# A nanobody against a Myroides DUF2262 protein

The target was a DUF2262 domain-containing protein from Myroides.

Target sequence: MTITVKDFEVADYDQDVLQMDLAHGEEEITIAIHNMDDNLEGLLADVNTIVSDLQAFDQRGKRLIVDELYDAYCEDGSITDEAFMQGLNLISLYFTGDTAVEFMYEGGDLFGGHFLTIEMANGQFDDGVCIDG

Starting nanobody, numbered sequentially along the chain: QVQLQESGGGLVQAGGSLRLSCKASGIKISRSIMTWYRQAPGKERELVALISSRGYTNTVDSVKGRFTISRDNVQNTVYLEMNNLKPEDTAVYYCNARVPPERPEYWGQGTQVTVSS

Predicted complex (target, then binder):
């Protein structure tokens, strides 16, 4: 199913942001687009590209987070990398144009309510995880 | 327009209980990290408890076992159940929301909790 502008509402906190809920597994995530430069058609194309294969992109994102953070947080082997990965939950995608997408995760107890953010451009994740809270 | 409205504060004797409420409008608490903070006179504001967008909760050690954060996504309201209150719990309690993906932060005006010995 193709996502169109009609699936979005204007965010109460920022009139330049459109957002919607999307089912992802047993949960929902927020899809948001930053509509500043009359690039809505391009933003919707970016959304549909990611959403059409979201489970795969999410698994790649989780793998990046594990690869960057697991050794630092689980050096003594107290949990497996699989258990660490299973504790990550995608909560939102933020589209800013030119194929740029921000994936935001929560890590439950492991990260005390901080957000974990990774950046994607042109279908490729950048190295590095931002811990933000 | 985003608003957080706390209620349920008041005067209570030590050992007593209160339930604070934070009713939100303009945001969905199910998409937010909701946090209770408190600030006693002459002290820095401190985190008390949070509930994440996925429903995970965390409470600070000083209130663990006595305070419980919860939410009702239908009523769009977050609660702080406070039991076995002590005079050192006397403070203004603030509701806070952080809203993905842009992470704007919102604060309520606060509600006074006073615990008499």
């Amino acid at each position: 199913m193709t996502i169109t502008v009609k699936d979005f509402e204007v965010a109460d906190y920022d009139q330049d942001v459109l957002q919607m809920d999307l089912a992802h597994g047993e949960e929902e995530i927020t899809i948001a687009i930053h509509n500043m430069d009359d690039n809505l058609e391009g933003l919707l194309a970016d959304v549909n590209t990611i959403v059409s294969d979201l489970q795969a992109f999410d698994q790649r994102g989780k793998r990046l987070i594990v690869d960057e953070l697991y050794d630092a947080y689980c050096e003594d082997g107290s949990i497996t990398d699989e258990a660490f990965m299973q504790g990550l939950n995608l909560i939102s995608l933020y589209f800013t144009g030119d194929t740029a997408v921000e994936f935001m995760y929560e890590g439950g107890d492991l990260f005390g309510g901080h957000f974990l953010t990774i950046e994607m451009a042109n279908g490729q994740f950048d190295d590095g995880v931002c811990i933000d809270g | 327009q985003v608003q957080l409205q706390e209620s349920g504060g008041g005067l209570v004797q030590a050992g007593g209980s209160l339930r604070l409420s934070c009713k939100a409008s303009g945001i969905k608490i199910s998409r937010s990290i909701m946090t209770w903070y408190r600030q006693a006179p002459g002290k820095e504001r401190e985190l008390v408890a949070l509930i994440s967008s996925r429903g995970y909760t965390n409470t600070v050690d000083s209130v663990k076992g006595r305070f419980t954060i919860s939410r009702d996504n239908v009523q769009n309201t977050v609660y702080l159940e406070m039991n076995n209150l002590k005079p050192e719990d006397t403070a203004v309690y603030y509701c806070n929301a952080r809203v993905p993906p842009e992470r704007p932060e919102y604060w309520g005006q606060g509600t006074q909790v006073t615990v008499s010995s």

Every structure and binding outcome here was computed, and none was measured.

## The CDR loops and their footing on the target

The first step, G26D in CDR1, matched the starting design in predicted binding. The binder's glycine had only grazed D12 in a target loop, and the aspartate did the same. The position seemed too peripheral for an added negative charge to matter, and the starting design remained the running best.

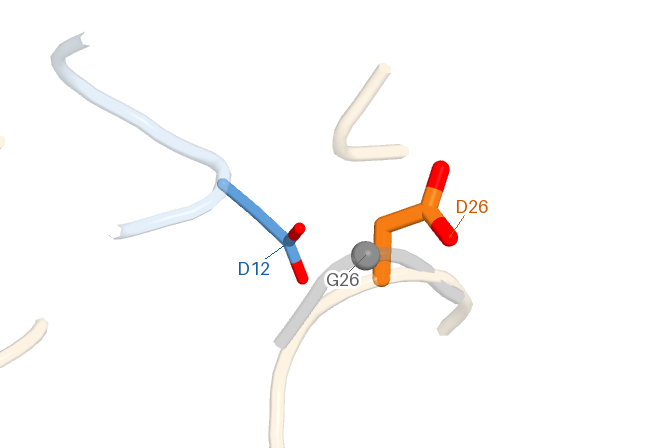
G26D beside target D12, with the old side chain in gray, the new one in orange and the target in blue. Dashes in these pictures mark polar contacts in a single prediction; some don't hold up in repeat predictions, and the text doesn't count them.

When R54W was applied to CDR2, predicted binding went down. The arginine had rested against target E27 and I91 and hydrogen-bonded to the backbone of target E28 and L90, while its own backbone bonded to target E106. The tryptophan variant could not be placed reliably on the target. A rigid indole presumably could not replace a flexible side chain with several hydrogen-bond donors.

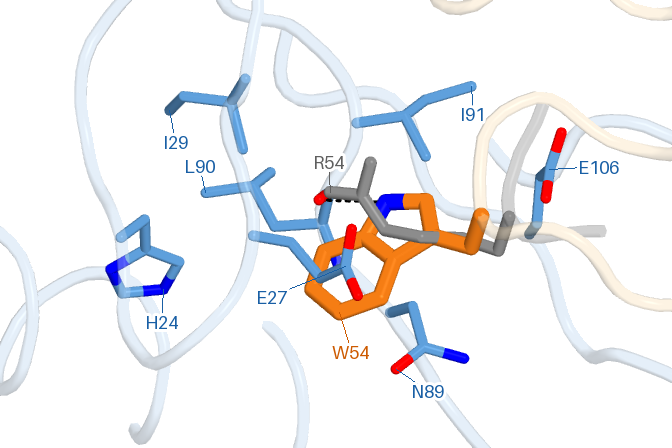
R54W among target E27, L90, I91 and E106.

The predicted affinity of the P100L variant, set against the running best, came out ahead. This CDR3 proline had lain against target I91, M104 and F115, a hydrophobic patch on the strands. Leucine let go of I91, kept M104 and F115, and added a backbone hydrogen bond to target Q19, perhaps helped by the freedom of a backbone without the proline ring.

Contacts shifted elsewhere too: binder R31 gained a hydrogen bond to target Q19 and binder R54 a salt bridge to target E27, while binder E102 lost its hydrogen bond to target Y94. P100L was carried forward.

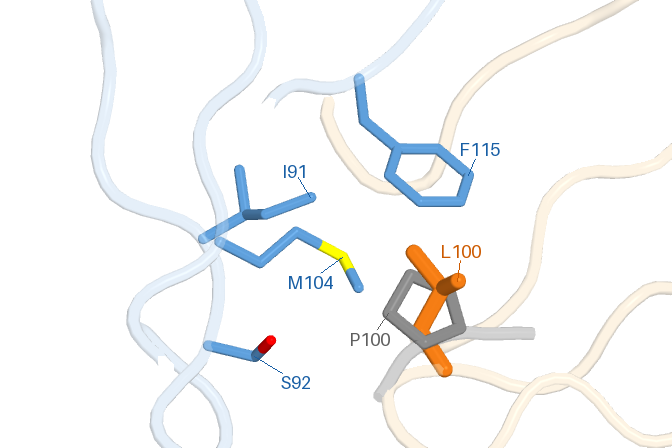
P100L against target I91, M104 and F115.

Per the model, R54M+P104K probably impaired recognition of the target severely. No reliable binding arrangement emerged, so only the old contacts offered clues. Methionine at binder position 54 could supply neither the salt bridge to target E27 nor arginine's hydrogen-bond donors, and lysine replaced a CDR3 proline that had leaned on target Y13. Either edit could have done the damage.

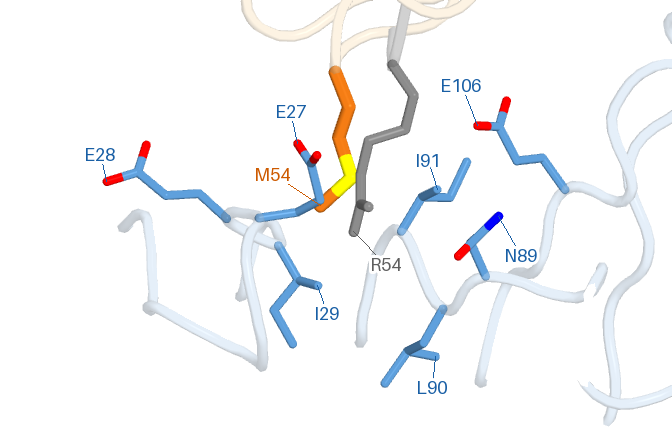
R54M near target E27, E28, L90 and E106.

L100M, when placed in the running best, shifted predicted binding unfavorably. Methionine still reached target M104 and F115, but the backbone hydrogen bond to target Q19 disappeared, as did a bond from binder N58 to the backbone of target G112. Hydrophobicity alone was apparently insufficient here, and leucine's branched shape may have seated the loop better.

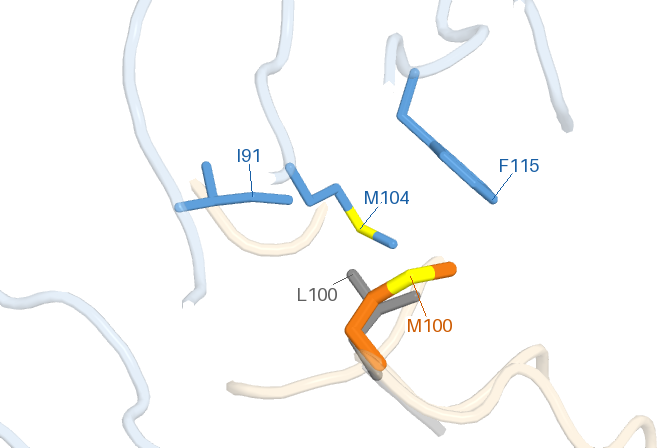
L100M beside target I91, M104 and F115.

The CDR3 pair R98Q+P101L underperformed the running best by a wide margin in the predictions. Binder R98 had formed a salt bridge with target D132 and touched target F115, while binder P101 had nestled against target A32, S92 and Y94. The variant had no dependable placement. The lost charge, or a bulkier and less constrained residue at position 101, might have been responsible, but this step could not separate them.

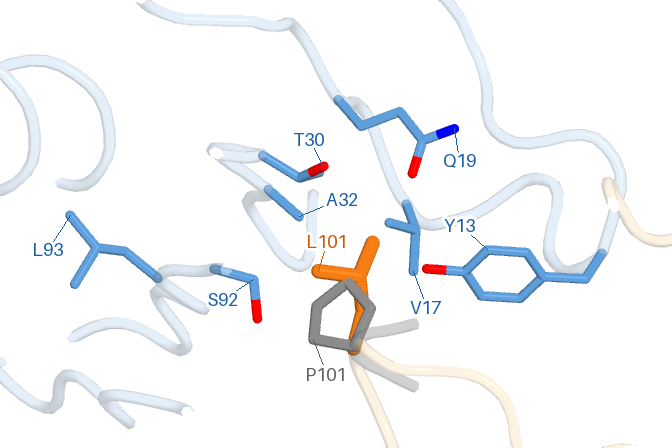
P101L facing target Y13, V17, A32 and S92.

## CDR1 and CDR2 around target D21 and E106

With R31N+S52N applied to the binder, predicted binding fell. In CDR1, R31 had made salt bridges with target E9 and D21 and a hydrogen bond to target Q19, whereas the shorter asparagine bonded only to target T30. In CDR2, S52 had hydrogen-bonded to target E106, and its replacement merely brushed target E106 and G113. Both sites gave up polar contacts, so both plausibly contributed.

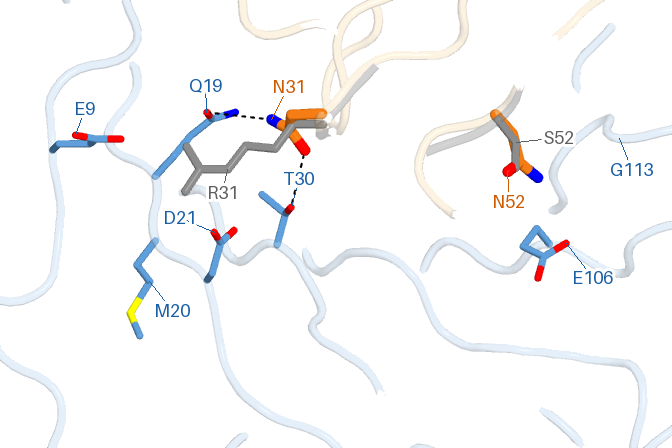
R31N+S52N with target E9, Q19, D21, T30, E106 and G113.

The computed affinity of the S53I variant came out ahead of the running best. This CDR2 serine had bonded to target E106 through both its side chain and its backbone. Isoleucine kept the backbone bond and traded the hydroxyl for a nonpolar contact with target I91. Covering that hydrophobic side chain apparently outweighed the losses, which included hydrogen bonds from binder Y56 to target D109 and from binder N58 to target G112. S53I joined P100L in the running best.

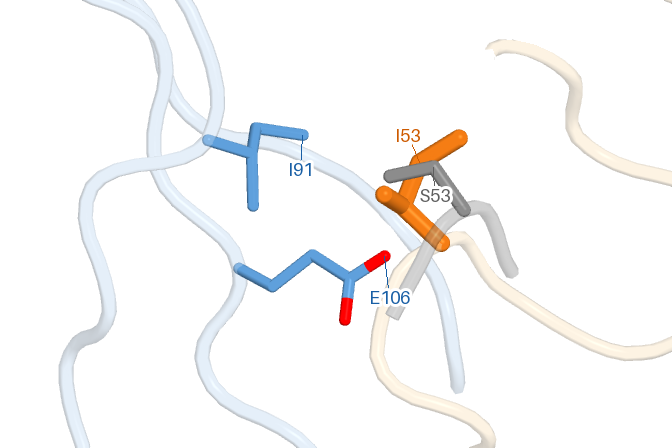
S53I next to target I91 and E106.

According to the model, R31L+Y56K probably weakened recognition a great deal. Leucine could not reproduce the salt bridges from binder R31 to target E9 and D21. Lysine removed a CDR2 ring that had lain across target G108, D109, G112 and G113, a glycine-rich surface likely to suit a flat side chain. The complex could not be modelled with confidence, and the share of each edit stayed unknown.

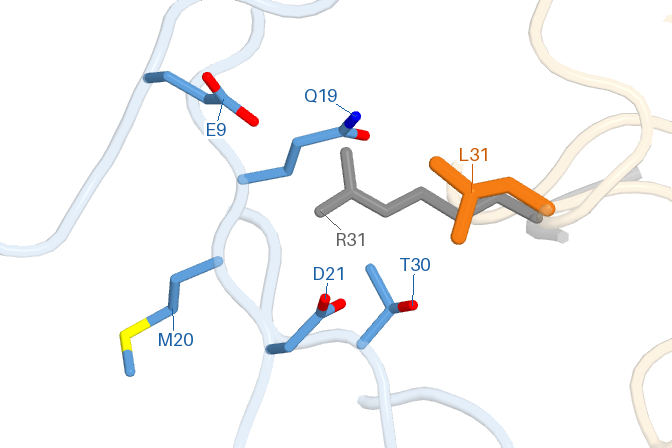
R31L near target E9, Q19, D21 and T30.

## CDR3 and the target's aromatic residues

R98L+E102V, when placed in the running best, shifted predicted binding favorably. By this point binder R98 had no persistent contact with the target, and leucine there only skimmed target F115. Binder E102 had hydrogen-bonded to target Y13 and Q19 while lying against target Y13, V17 and Y94. Valine kept that packing without the hydrogen bonds, and binder R31 also lost its bond to target Q19.

Taking a carboxylate out of a largely nonpolar site may have lowered the cost of shedding water, although neither edit was tested alone. Both were carried forward.

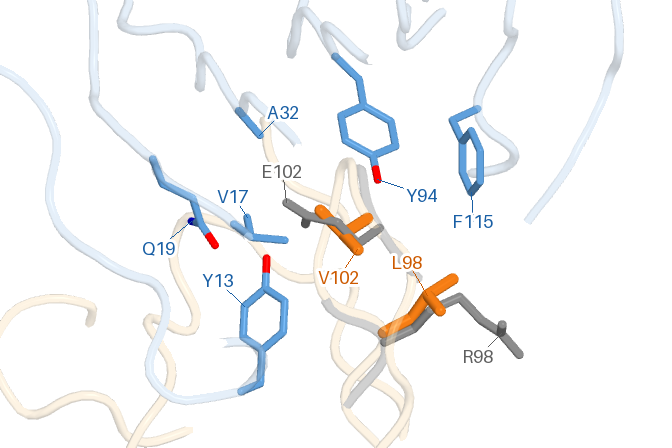
R98L+E102V with target Y13, V17, Y94 and F115.

The pair R31G+V102W fell far short of the running best in modelled binding. Tryptophan retained the contacts with target Y13, V17 and Y94, reached target H34 and hydrogen-bonded to target D14. Glycine, however, left binder position 31 without a lasting contact, removing the salt bridges to target E9 and D21. That loss was the more visible explanation, but the large indole might also have carried a cost despite its added contacts.

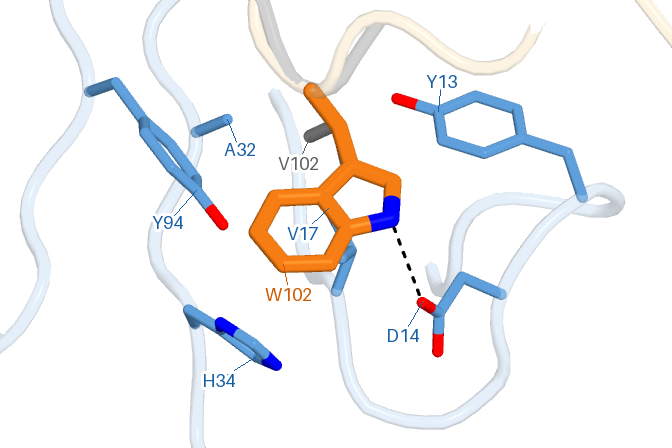
V102W among target Y13, D14, V17, H34 and Y94.

When L100N was applied, predicted binding dropped. Asparagine hydrogen-bonded to target S92 and stayed against target F115, but it lost target M104, and binder I53 came away from target I91. New contacts from binder I27 to target Y13 and from binder L98 to target G133 did not appear to compensate. Together with the methionine result, this suggested that the patch preferred both the shape and the nonpolar character of leucine.

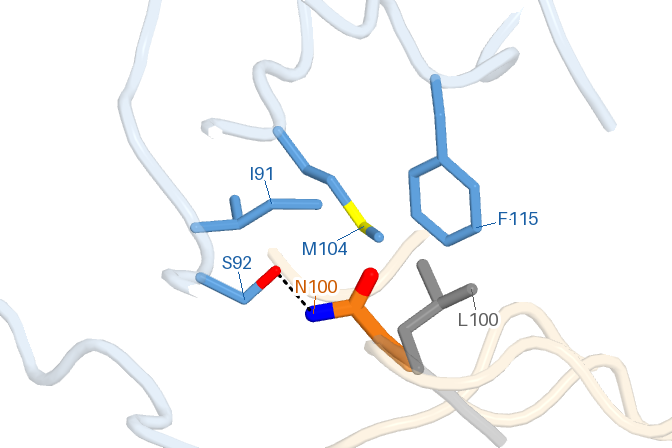
L100N beside target I91, S92, M104 and F115.

## Acidic residues on the target's strands

The predicted affinity of the S52H+P104M variant came out far behind the running best. In CDR3, methionine touched target Y13 as proline had. In CDR2, histidine pressed against target E106 and G113 in place of serine's hydrogen bond to E106, and binder I53 lost its backbone bond to the same glutamate. Binder R54 gained a salt bridge with target E27 nonetheless. The contacts pointed to crowding at binder position 52, consistent with the earlier asparagine, though a cost from P104M could not be excluded.

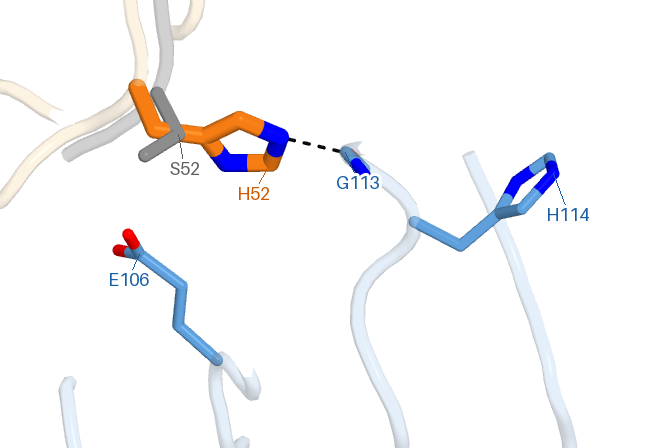
S52H next to target E106, G113 and H114.

Per the model, R103L probably impaired recognition of the target. This CDR3 arginine had rested on target F115 while forming salt bridges with the target's E102 and D132. Leucine preserved only the contact with the aromatic ring. Although binder L100 picked up target I91, nonpolar contact seemed a poor substitute for a positive charge beside those carboxylates.

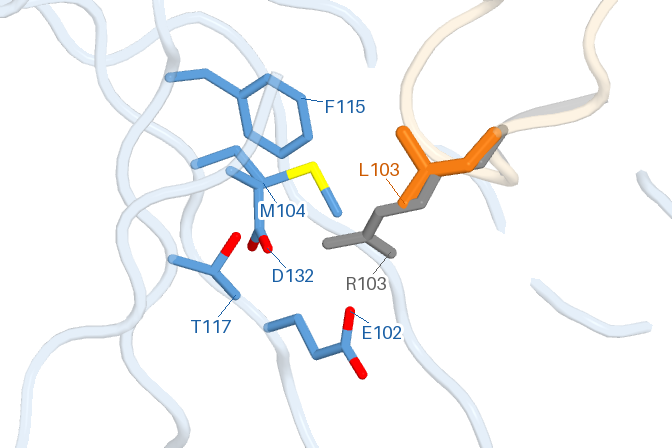
R103L with target E102, F115 and D132.

I53H, placed in the running best, shifted predicted binding sharply for the worse. Histidine still touched target I91, but the backbone hydrogen bonds from binder positions 53 and 54 to target E106 were gone, as was the salt bridge from binder R103 to target D132. Serine and isoleucine had both allowed those backbone bonds, so the imidazole ring may have pushed CDR2 out of position.

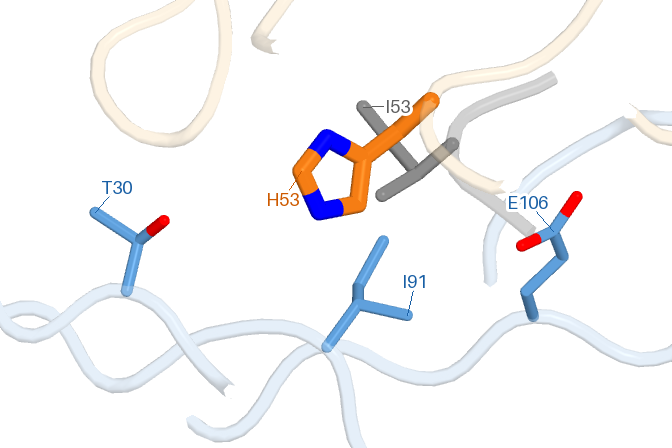
I53H near target T30, I91 and E106.

R31Q roughly matched the running best in predicted binding. Glutamine gave up the salt bridges to target E9 and D21 but hydrogen-bonded to target Q19, D21 and T30, and binder I27 gained contact with target Y13. A positive charge thus seemed dispensable at this CDR1 position when a long polar side chain took its place. The edit brought no clear gain, and arginine stayed.

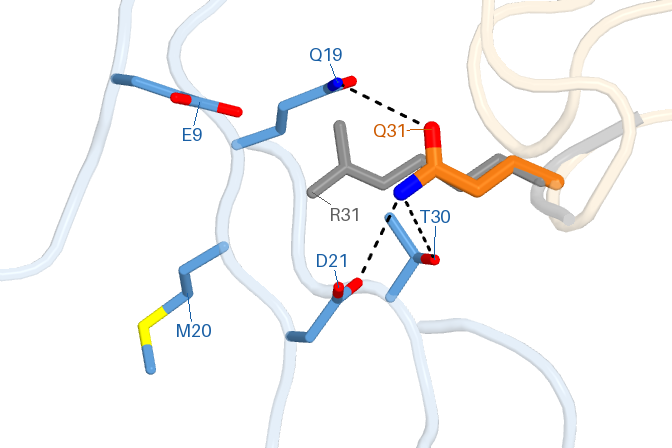
R31Q among target E9, Q19, D21 and T30.

## The interface as a whole

The best design overall carried S53I+R98L+P100L+E102V. Its predicted binding was far better than that of the starting nanobody, and its interface was modelled with confidence.

Final sequence: QVQLQESGGGLVQAGGSLRLSCKASGIKISRSIMTWYRQAPGKERELVALISIRGYTNTVDSVKGRFTISRDNVQNTVYLEMNNLKPEDTAVYYCNALVLPVRPEYWGQGTQVTVSS

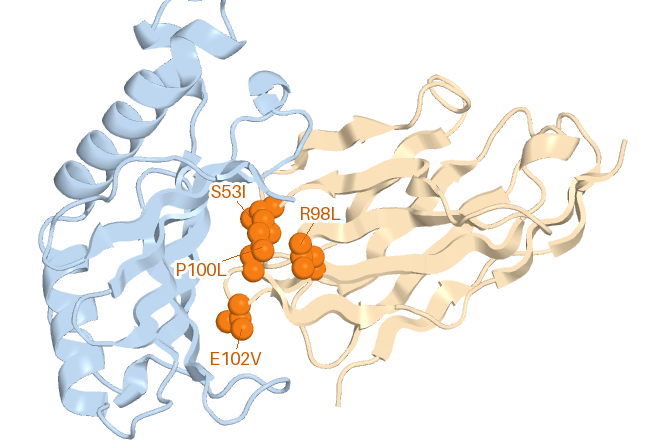
The whole final complex, with the target in pale blue, the binder in pale orange and the side chains changed by S53I+R98L+P100L+E102V as orange spheres.

The predictions favored a binder that covered the target's nonpolar patches with branched aliphatic side chains while keeping polar partners for its acidic residues. In CDR3, that meant L100 on target M104 and F115, P101 against target A32, S92 and Y94, and a positively charged R103 for target E102 and D132. Binder V99, V102 and P104 gathered around target Y13, with V102 favored in combination with L98.

In CDR2, the preferred arrangement held target E106 through a small S52 and the backbone of I53 and R54. The isoleucine covered target I91, the arginine bonded to the target's backbone, and binder Y56 lay on the glycine-rich surface nearby. In CDR1, position 31 suited a long polar residue, arginine or glutamine, able to reach target D21.

The single edits that the predictions disfavored were histidine at binder position 53, tryptophan at 54, methionine or asparagine at 100, and leucine at 103. Short or nonpolar residues at 31 and larger ones at 52 also looked worth avoiding, though that evidence came only from paired edits.